The target is an HTH arsR-type domain-containing protein from Frondihabitans.

Target sequence: MRVARQIAPQPELDDAAFINTSVTRRRIVTELHVAGPLTFAELLRATGRSPRRLRSQLRSLVGRGLVGCTAPEQRRRPQGHGELYSLAA

Starting antibody Fv, numbered sequentially along each chain: VH: QVQLQQSGPGLVKPSQTLSLTCGISGDSVTSTESTWNWLRQSPSRGLEWLGRTFYFSRWLNDYAVSMKSRITINPDTSRNQFSLQLNSVTPEDTAVYYCARVREIDDDGSVIRTAVWGRGTLVTVSS VL: QSVLTQPPSASGTPGQRVTISCSGSSSNFDDMDVNWYQQVPGKPPKLLIYYENNRASGVSDRFSGSKSGTSASLAISGLQSEDEADYYCEAIDDNTGVSVFGGGTKLTVL

Backbone model:
């Protein structure tokens, strides 16, 4: 259970400011809003960032509870499937 | 093999709109792996990225902050091309203009980036 | 706004190793993706190195890139006369989404 969001306030930047100070974070949030869940590969194409930088931005968004990451459910054919990122509820 | 064919006038008067077109062969302007870019180069300002258009579930645009108020980049899917319009030009807009395709392909968690450039079009802004 | 600084010129003799630096002026340079381009006179730029240290397709392994702290470097080993060109670094600024280029370095092969 994630308790940190309910115990501690968000003192550094509010979530809107955190998103809006980065073109990459804005693009991630916007595309997840418009298209629903996206894979890492889809987000690479949408943001144009290197894998290292995209992963760093996604970790920050997940850490703030703004984006969720789900392990892929077992597919009938597990090839070519990655983790899905989505906006948090 | 991808090729880009630029066209447009080489002389534009101040305060008018600069318009250039970039035709695409060997790829589709609707490719989800490609972005369609305009850049320019002048002796005084060097290389400058102006902006891009690309298709990702819908048409998206990214523009250089300095150009946002004057620039438009549009695809033309029926002709497989994309265009640059730069409004209210001044002599400082004199440059060689390039179109470029930038393509990123995910290969097992790594990105392979390629860039194909047009040959360039000298545009002079002068009375 | 980010500024990328390159030396205006560099030189070397055939067979020598030469490096060209690219320094960021902003504190967020660590978070920028850095690319390198070669431009032979009269031709458009050609992508050499992307994302700091990856060679583009068809680029000789004599070219290599690196990035540390506030600067990036392009290295050319086994210098050849056809390496005489202008070299540009590019960084993508995450705050603005803008691609910014260095002023370029004219490499002369003596």
């Amino acid at each position: 259970m994630r308790v940190a969001r309910q115990i501690a306030p968000q003192p550094e930047l509010d979530d809107a400011a955190f998103i809006n100070t980065s073109v990459t974070r804005r693009r991630i949030v916007t595309e997840l809003h418009v298209a629903g869940p996206l894979t890492f590969a889809e987000l690479l194409r949408a943001t144009g960032r290197s894998p290292r930088r995209l992963r760093s931005q996604l970790r920050s968004l997940v850490g703030r509870g703004l984006v969720g990451c789900t392990a892929p459910e077992q597919r009938r054919r597990p090839q070519g499937h990655g983790e899905l990122y989505s906006l948090a509820a | 093999q991808v090729q880009l064919q630029q066209s447009g006038p080489g002389l534009v008067k101040p305060s008018q709109t600069l318009s250039l077109t970039c035709g695409i062969s060997g790829d589709s302007v609707t490719s989800t792996e490609s972005t369609w870019n305009w850049l320019r180069q002048s002796p005084s300002r060097g290389l400058e990225w102006l902006g891009r258009t690309f298709y990702f579930s819908r048409w998206l645009n990214d523009y250089a902050v300095s150009m946002k108020s004057r620039i438009t980049i549009n695809p033309d899917t029926s002709r497989n091309q994309f265009s640059l319009q730069l409004n209210s030009v001044t002599p400082e807009d004199t440059a060689v203009y390039y179109c470029a395709r930038v393509r990123e392909i995910d290969d097992d968690g790594s990105v392979i980036r390629t860039a194909v450039w047009g040959r360039g079009t000298l545009v002079t802004v002068s009375s | 706004q980010s500024v990328l600084t390159q030396p205006p010129s560099a030189s070397g003799t055939p067979g020598q190793r030469v490096t060209i630096s690219c320094s960021g002026s902003s504190s967020n340079f660590d978070d920028m993706d850095v690319n390198w381009y070669q431009q032979v006179p009269g031709k458009p730029p050609k992508l050499l190195i992307y994302y700091e240290n990856n060679r583009a397709s068809g680029v000789s392994d004599r070219f290599s890139g690196s990035k540390s702290g506030t600067s990036a470097s392009l290295a050319i080993s086994g210098l050849q006369s056809e390496d005489e060109a202008d070299y540009y670094c590019e960084a993508i600024d995450d705050n603005t989404g803008v691609s910014v280029f260095g002023g370029g370095t004219k490499l002369t092969v003596l």

All structures and outcomes here were computed, and none was measured in an experiment.

## Design 1: VL D31Y

VL D31, in CDR-L1, made a backbone hydrogen bond with target R49. Tyrosine there was predicted to impair binding severely, and the complex could not be placed reliably. A backbone bond need not depend on the side chain, so the likelier cause was added bulk or lost negative charge beside an arginine-rich surface. The starting Fv remained the template, the best design so far.

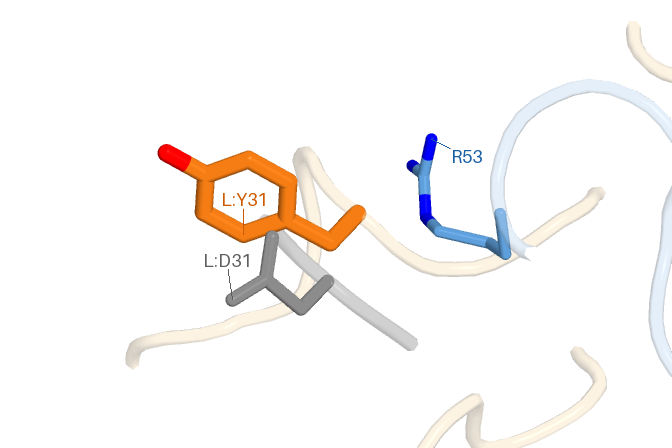
VL D31Y near target R53, with the old side chain gray, the new one orange and the target's residues blue. Each close-up shows one of several predicted models, with close polar atoms joined by dashes; the description keeps to bonds found in a majority of the models.

## Design 2: VH R52Q

In CDR-H2, VH R52 sat close to another positive charge, target R27. The glutamine variant scored below the template and had no dependable binding mode. Removing a repulsion might have been expected to help, and the contacts do not explain why it did not.

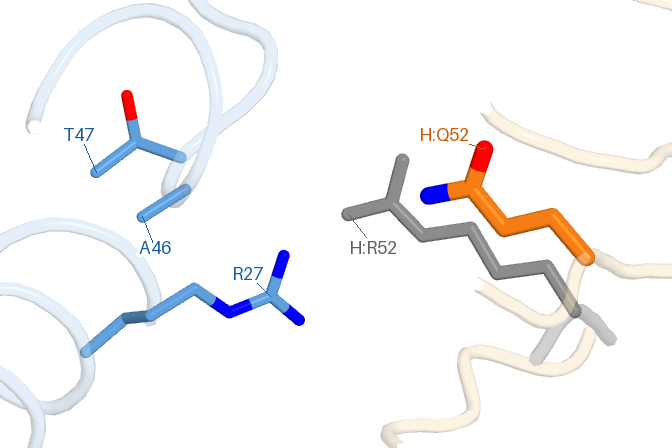
VH R52Q with target R27, A46 and T47.

## Design 3: VL E52D + N95D

VL E52 in CDR-L2 formed a salt bridge with target R53, while VL N95 in CDR-L3 grazed target T21 and V23. With aspartate at both, predicted binding was weaker. The pose shifted: VL D52 paired with target R52, VL D95 made only glancing contacts, and VH F56 and R58 lost their packing on target E31 and V34, respectively. Those losses may have outweighed the gains, though neither mutation can be singled out.

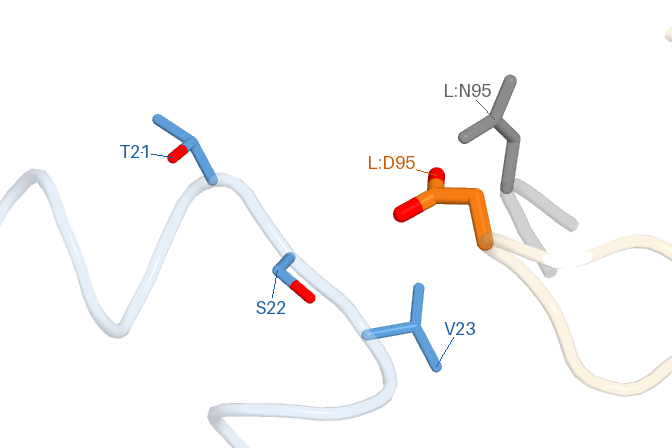
VL N95D with target T21, S22 and V23, the old binder laid onto the new pose.

## Design 4: VH L60F

VH L60 in CDR-H2 rested against target R27. Phenylalanine made the Fv far less likely to bind, by the model. No convincing pose emerged, perhaps because a broad, rigid ring could not fit where leucine had.

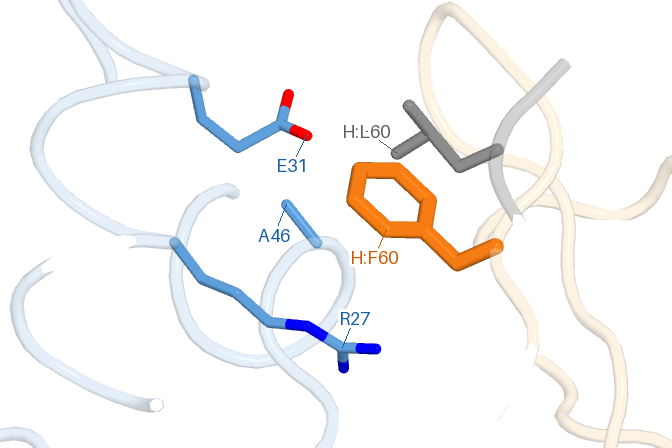
VH L60F with target R27, E31 and A46.

## Design 5: VH T32D

VH T32 in CDR-H1 only brushed target R45. Aspartate was predicted to weaken binding and left the docking uncertain. An acid near an arginine looks attractive, and so faint a starting contact offers no explanation for the loss.

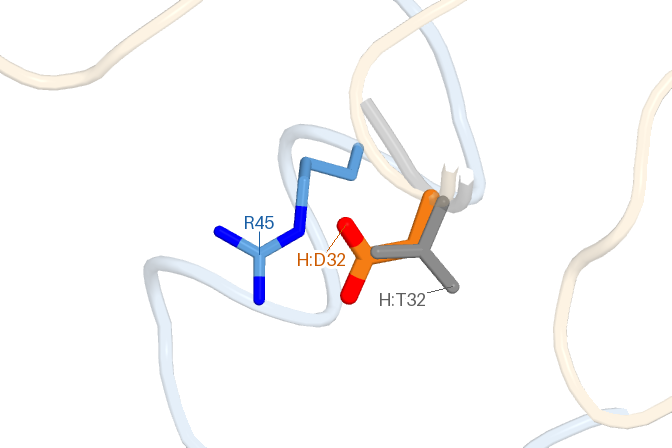
VH T32D near target R45, laid onto the earlier design's pose.

## Design 6: VL E52Y

This mutation put tyrosine in place of VL E52, a salt-bridge partner of target R53. It scored far below the template, without a well-defined complex. Losing the charge pair is a plausible cause, although the ring's bulk may have contributed.

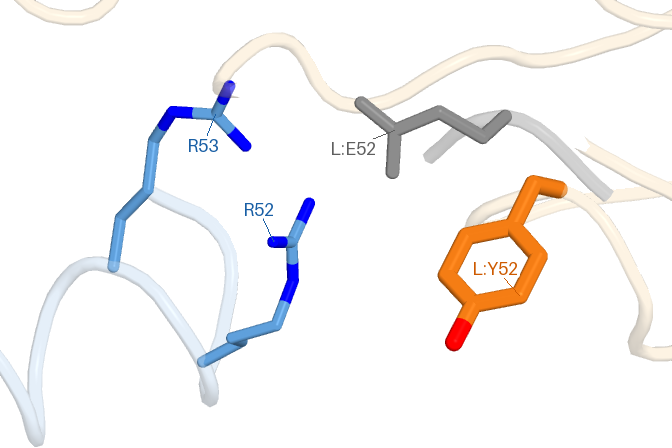
VL E52Y with target R52 and R53.

## Design 7: VL D33G

VL D33 in CDR-L1 formed salt bridges with target R49 and R53, lay against target S50 and hydrogen-bonded to its side chain and backbone. With glycine, predicted binding was much weaker, and no pose could be trusted. Deleting the carboxylate probably dismantled this network and may also have loosened the loop.

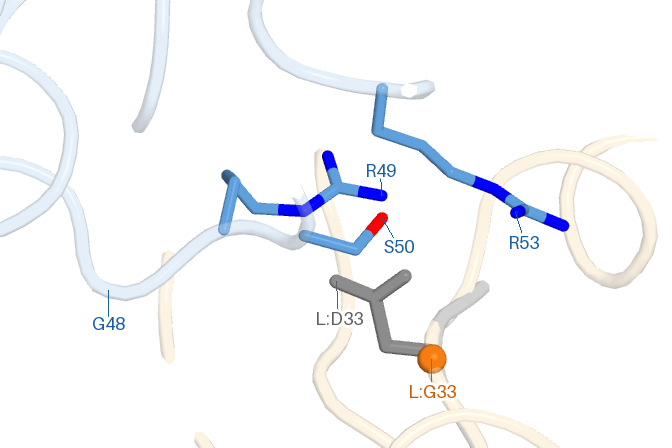
VL D33G with target G48, R49, S50 and R53, laid onto the earlier design's pose.

## Design 8: VL G97R

VL G97 in CDR-L3 lay just within reach of target V23. Arginine was predicted to impair binding greatly, and the Fv found no reliable placement. A long cationic side chain may have been crowded here, or repelled by target R49.

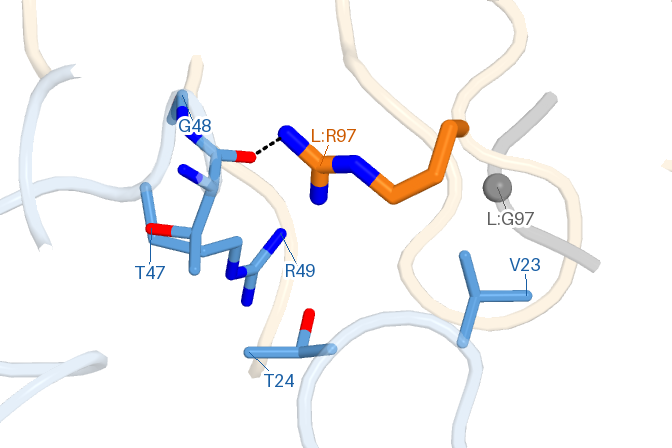
VL G97R with target V23, T24, T47, G48 and R49.

## Design 9: VH A115M

VH A115 in CDR-H3 had no persistent contact with the target. Methionine was predicted to improve binding, and this design became the template. The new side chain made no lasting contact either, and VL D33 lost its salt bridge with target R53. The contacts do not account for the gain, which might reflect better support for CDR-H3 from within the Fv.

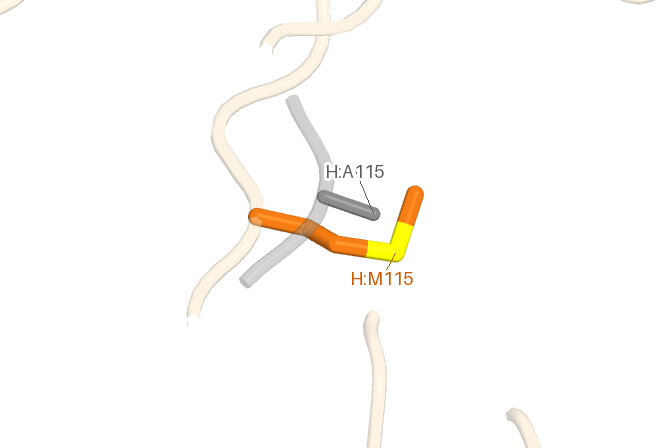
VH A115M, with no target residue close enough to draw.

## Design 10: VH T35S

VH T35 in CDR-H1 also lacked a stable target contact. The serine variant scored above the template and replaced it. Serine itself stayed off the target, but VH F54 now packed against target A46 and VH F56 against target R45. VL D94 exchanged its hydrogen bonds with target S22, V23 and T24 for a backbone bond with T24. Removing a methyl group may have let the neighboring loops settle differently.

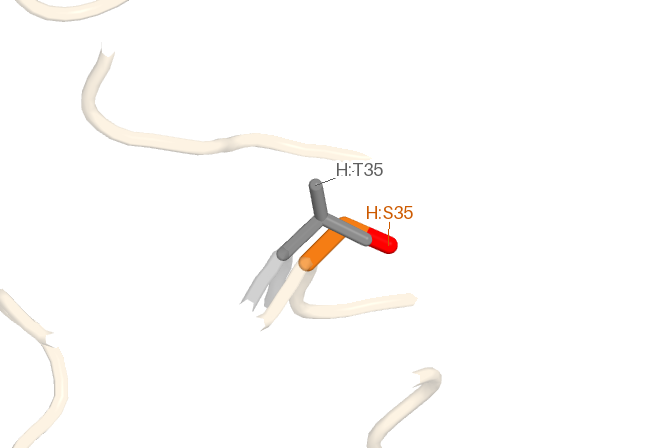
VH T35S, with no target residue near enough to show.

## Design 11: VH E33D

VH E33 in CDR-H1 by now only skimmed target R45. Shortening it to aspartate left predicted binding essentially unchanged, so the template was kept. VH D33 did form a salt bridge with target R45, but the cost of desolvating the pair may have cancelled its benefit.

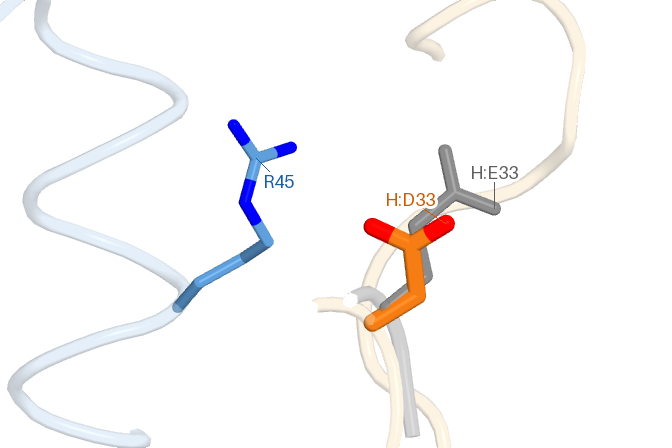
VH E33D with target R45.

## Design 12: VH F56R + R58A + VL N95S + T96R

In CDR-H2, VH F56 lay across target E31, L38, E42, R45 and A46, while VH R58 paired with target E31 and leaned on V34. VL N95 shared a main-chain hydrogen bond with target V23, which VL T96 grazed. Mutating all four was predicted to weaken binding sharply, leaving no credible pose. Stripping the CDR-H2 contacts is a reasonable suspect, but the VL mutations cannot be excluded.

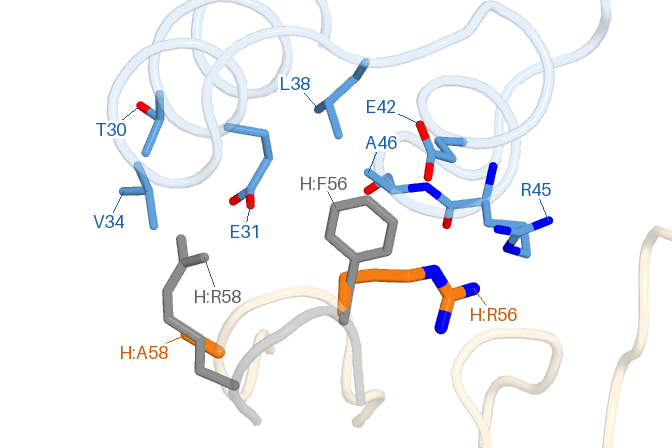
VH F56R + R58A with target E31, V34, L38, E42, R45 and A46, laid onto the earlier design's pose.

## Design 13: VH F56R + R58A + D108G + VL V34I

The same CDR-H2 mutations came with changes at VH D108 in CDR-H3 and VL V34 in CDR-L1, neither in steady contact with the target. By the model, this design was much less likely to bind, and its placement was again unresolved. The repeat pointed toward the shared pair, without separating F56R from R58A.

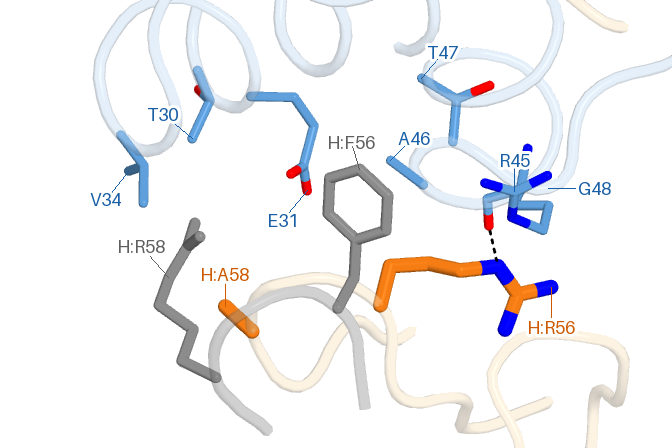
VH F56R + R58A with target T30, E31, V34 and R45 through G48.

## Design 14: VH F56S + R58F + D106Y + VL D30E

VH F56 and R58, on the patch around target E31, were mutated along with VH D106 in CDR-H3, which touched target A41, and VL D30 in CDR-L1, which brushed target R52. The combination scored below the template.

VH S56 hydrogen-bonded to target E31 and touched A46, while VH F58 lay on target T30, E31 and V34. VH Y106 spread over target F40, A41, L44 and P51 and hydrogen-bonded to R55. These gains perhaps could not repay the loss of the VH F56 ring and the VH R58 salt bridge.

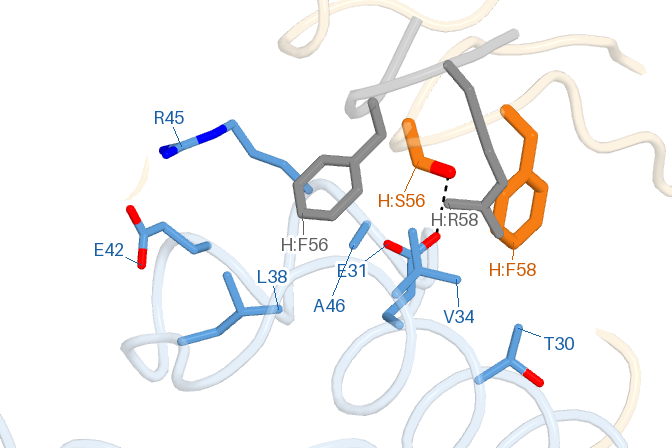
VH F56S + R58F with target T30, E31, V34, L38, E42, R45 and A46.

## Design 15: VH L60R + D106F

VH L60 packed against target R27, and VH D106 against target A41. Arginine and phenylalanine together were predicted to strengthen binding, giving a new template.

VH R60 formed a salt bridge with target E31, rested on A46 and hydrogen-bonded to its backbone. VH F106 covered target L44, R45 and P51. VH R52 gained a bond to the backbone of target G48, while VH F56 slipped off target E31 and L38. Flexible arginine may fit at VH 60 where a ring did not, and an aromatic plausibly suits the largely nonpolar patch facing VH 106, but their contributions were not separated.

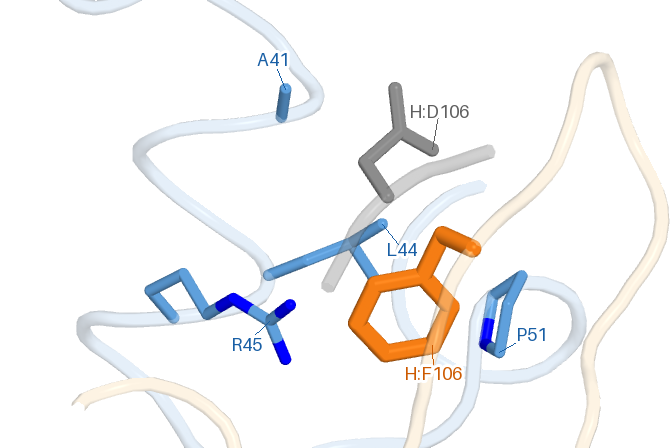
VH D106F with target A41, L44, R45 and P51.

## Design 16: VH R60L + F106Y + VL D30E + A56P

VH R60, on target E31 and A46, reverted to leucine, and VH F106, on target L44, R45 and P51, became tyrosine. VL D30 had a backbone hydrogen bond with target R52, and VL A56 in CDR-L2 had no regular target contact. Predicted binding was stronger, and all four mutations entered the template.

VH L60 returned to target R27, VH Y106 settled on target F40, A41 and L44, and VH F56 recovered target L38. VL E30 kept the backbone bond, and VL P56 stayed off the target. Better aromatic packing may explain the gain, though no single mutation can take credit. VH Y106 and VL E30 had also appeared in design 14, which suggests that its trouble lay in CDR-H2.

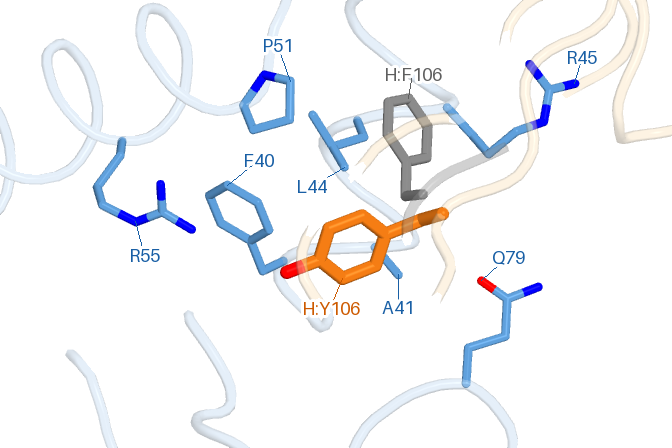
VH F106Y with target F40, A41, L44, R45, P51, R55 and Q79.

## Design 17: VL D94N

VL D94 in CDR-L3 packed against target R49 and R53, with a salt bridge to R53, a hydrogen bond to Q57 and a backbone bond with T24. Asparagine was predicted to impair binding, so the template stood. The amide kept the packing and backbone bond but lost the salt bridge and the Q57 bond. VL M32 and D33 also lost their bonds to target R52, as did VL N95 to target S22. With side-chain size nearly unchanged, the charge seems to have organized this network.

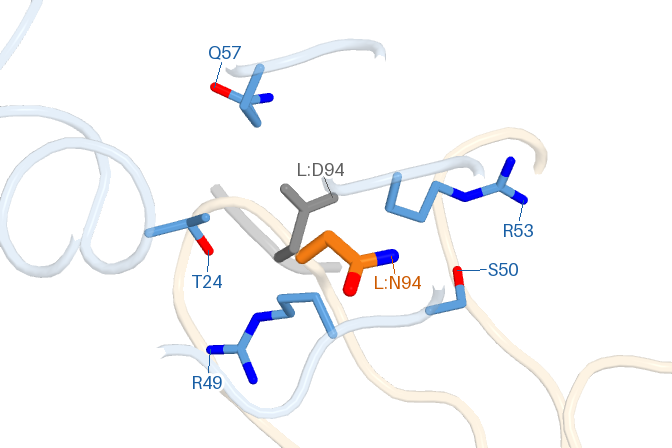
VL D94N with target T24, R49, S50, R53 and Q57.

## The best design and what the predictions favor

Design 16 was the best overall and scored far above the starting Fv. It carried VH T35S + D106Y + A115M and VL D30E + A56P.

Final sequence: VH: QVQLQQSGPGLVKPSQTLSLTCGISGDSVTSTESSWNWLRQSPSRGLEWLGRTFYFSRWLNDYAVSMKSRITINPDTSRNQFSLQLNSVTPEDTAVYYCARVREIYDDGSVIRTMVWGRGTLVTVSS VL: QSVLTQPPSASGTPGQRVTISCSGSSSNFEDMDVNWYQQVPGKPPKLLIYYENNRPSGVSDRFSGSKSGTSASLAISGLQSEDEADYYCEAIDDNTGVSVFGGGTKLTVL

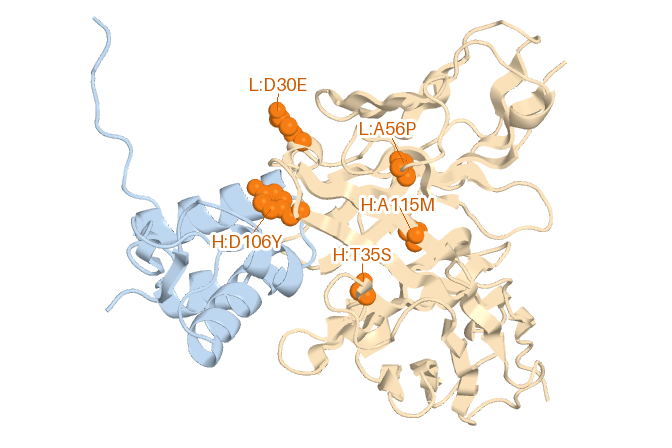
The final complex, with the target pale blue, the binder pale orange and side chains that differ from the start as orange spheres.

The predictions favor an acidic VL surface facing target R49, R52 and R53. VL D31, D33 and D94 carry the final salt bridges, and VL N95 adds hydrogen bonds around target S22. VL E52 is also worth keeping, although its original bridge did not persist.

On the target's helices, they favor an aromatic at VH 56, arginine at VH 58 opposite target E31, and leucine or possibly arginine at VH 60. An aromatic at VH 106 appears to suit the patch around target L44, though it was only tested alongside other mutations. VH S35 and M115 seem to help indirectly.

They argue against neutralizing those VL acids, putting arginine at VL 97 or phenylalanine at VH 60, and replacing VH F56 and R58 together. They also give little reason to rely on charge matching alone, since VH R52Q and T32D scored below the template and the new salt bridge from VH E33D brought no predicted gain.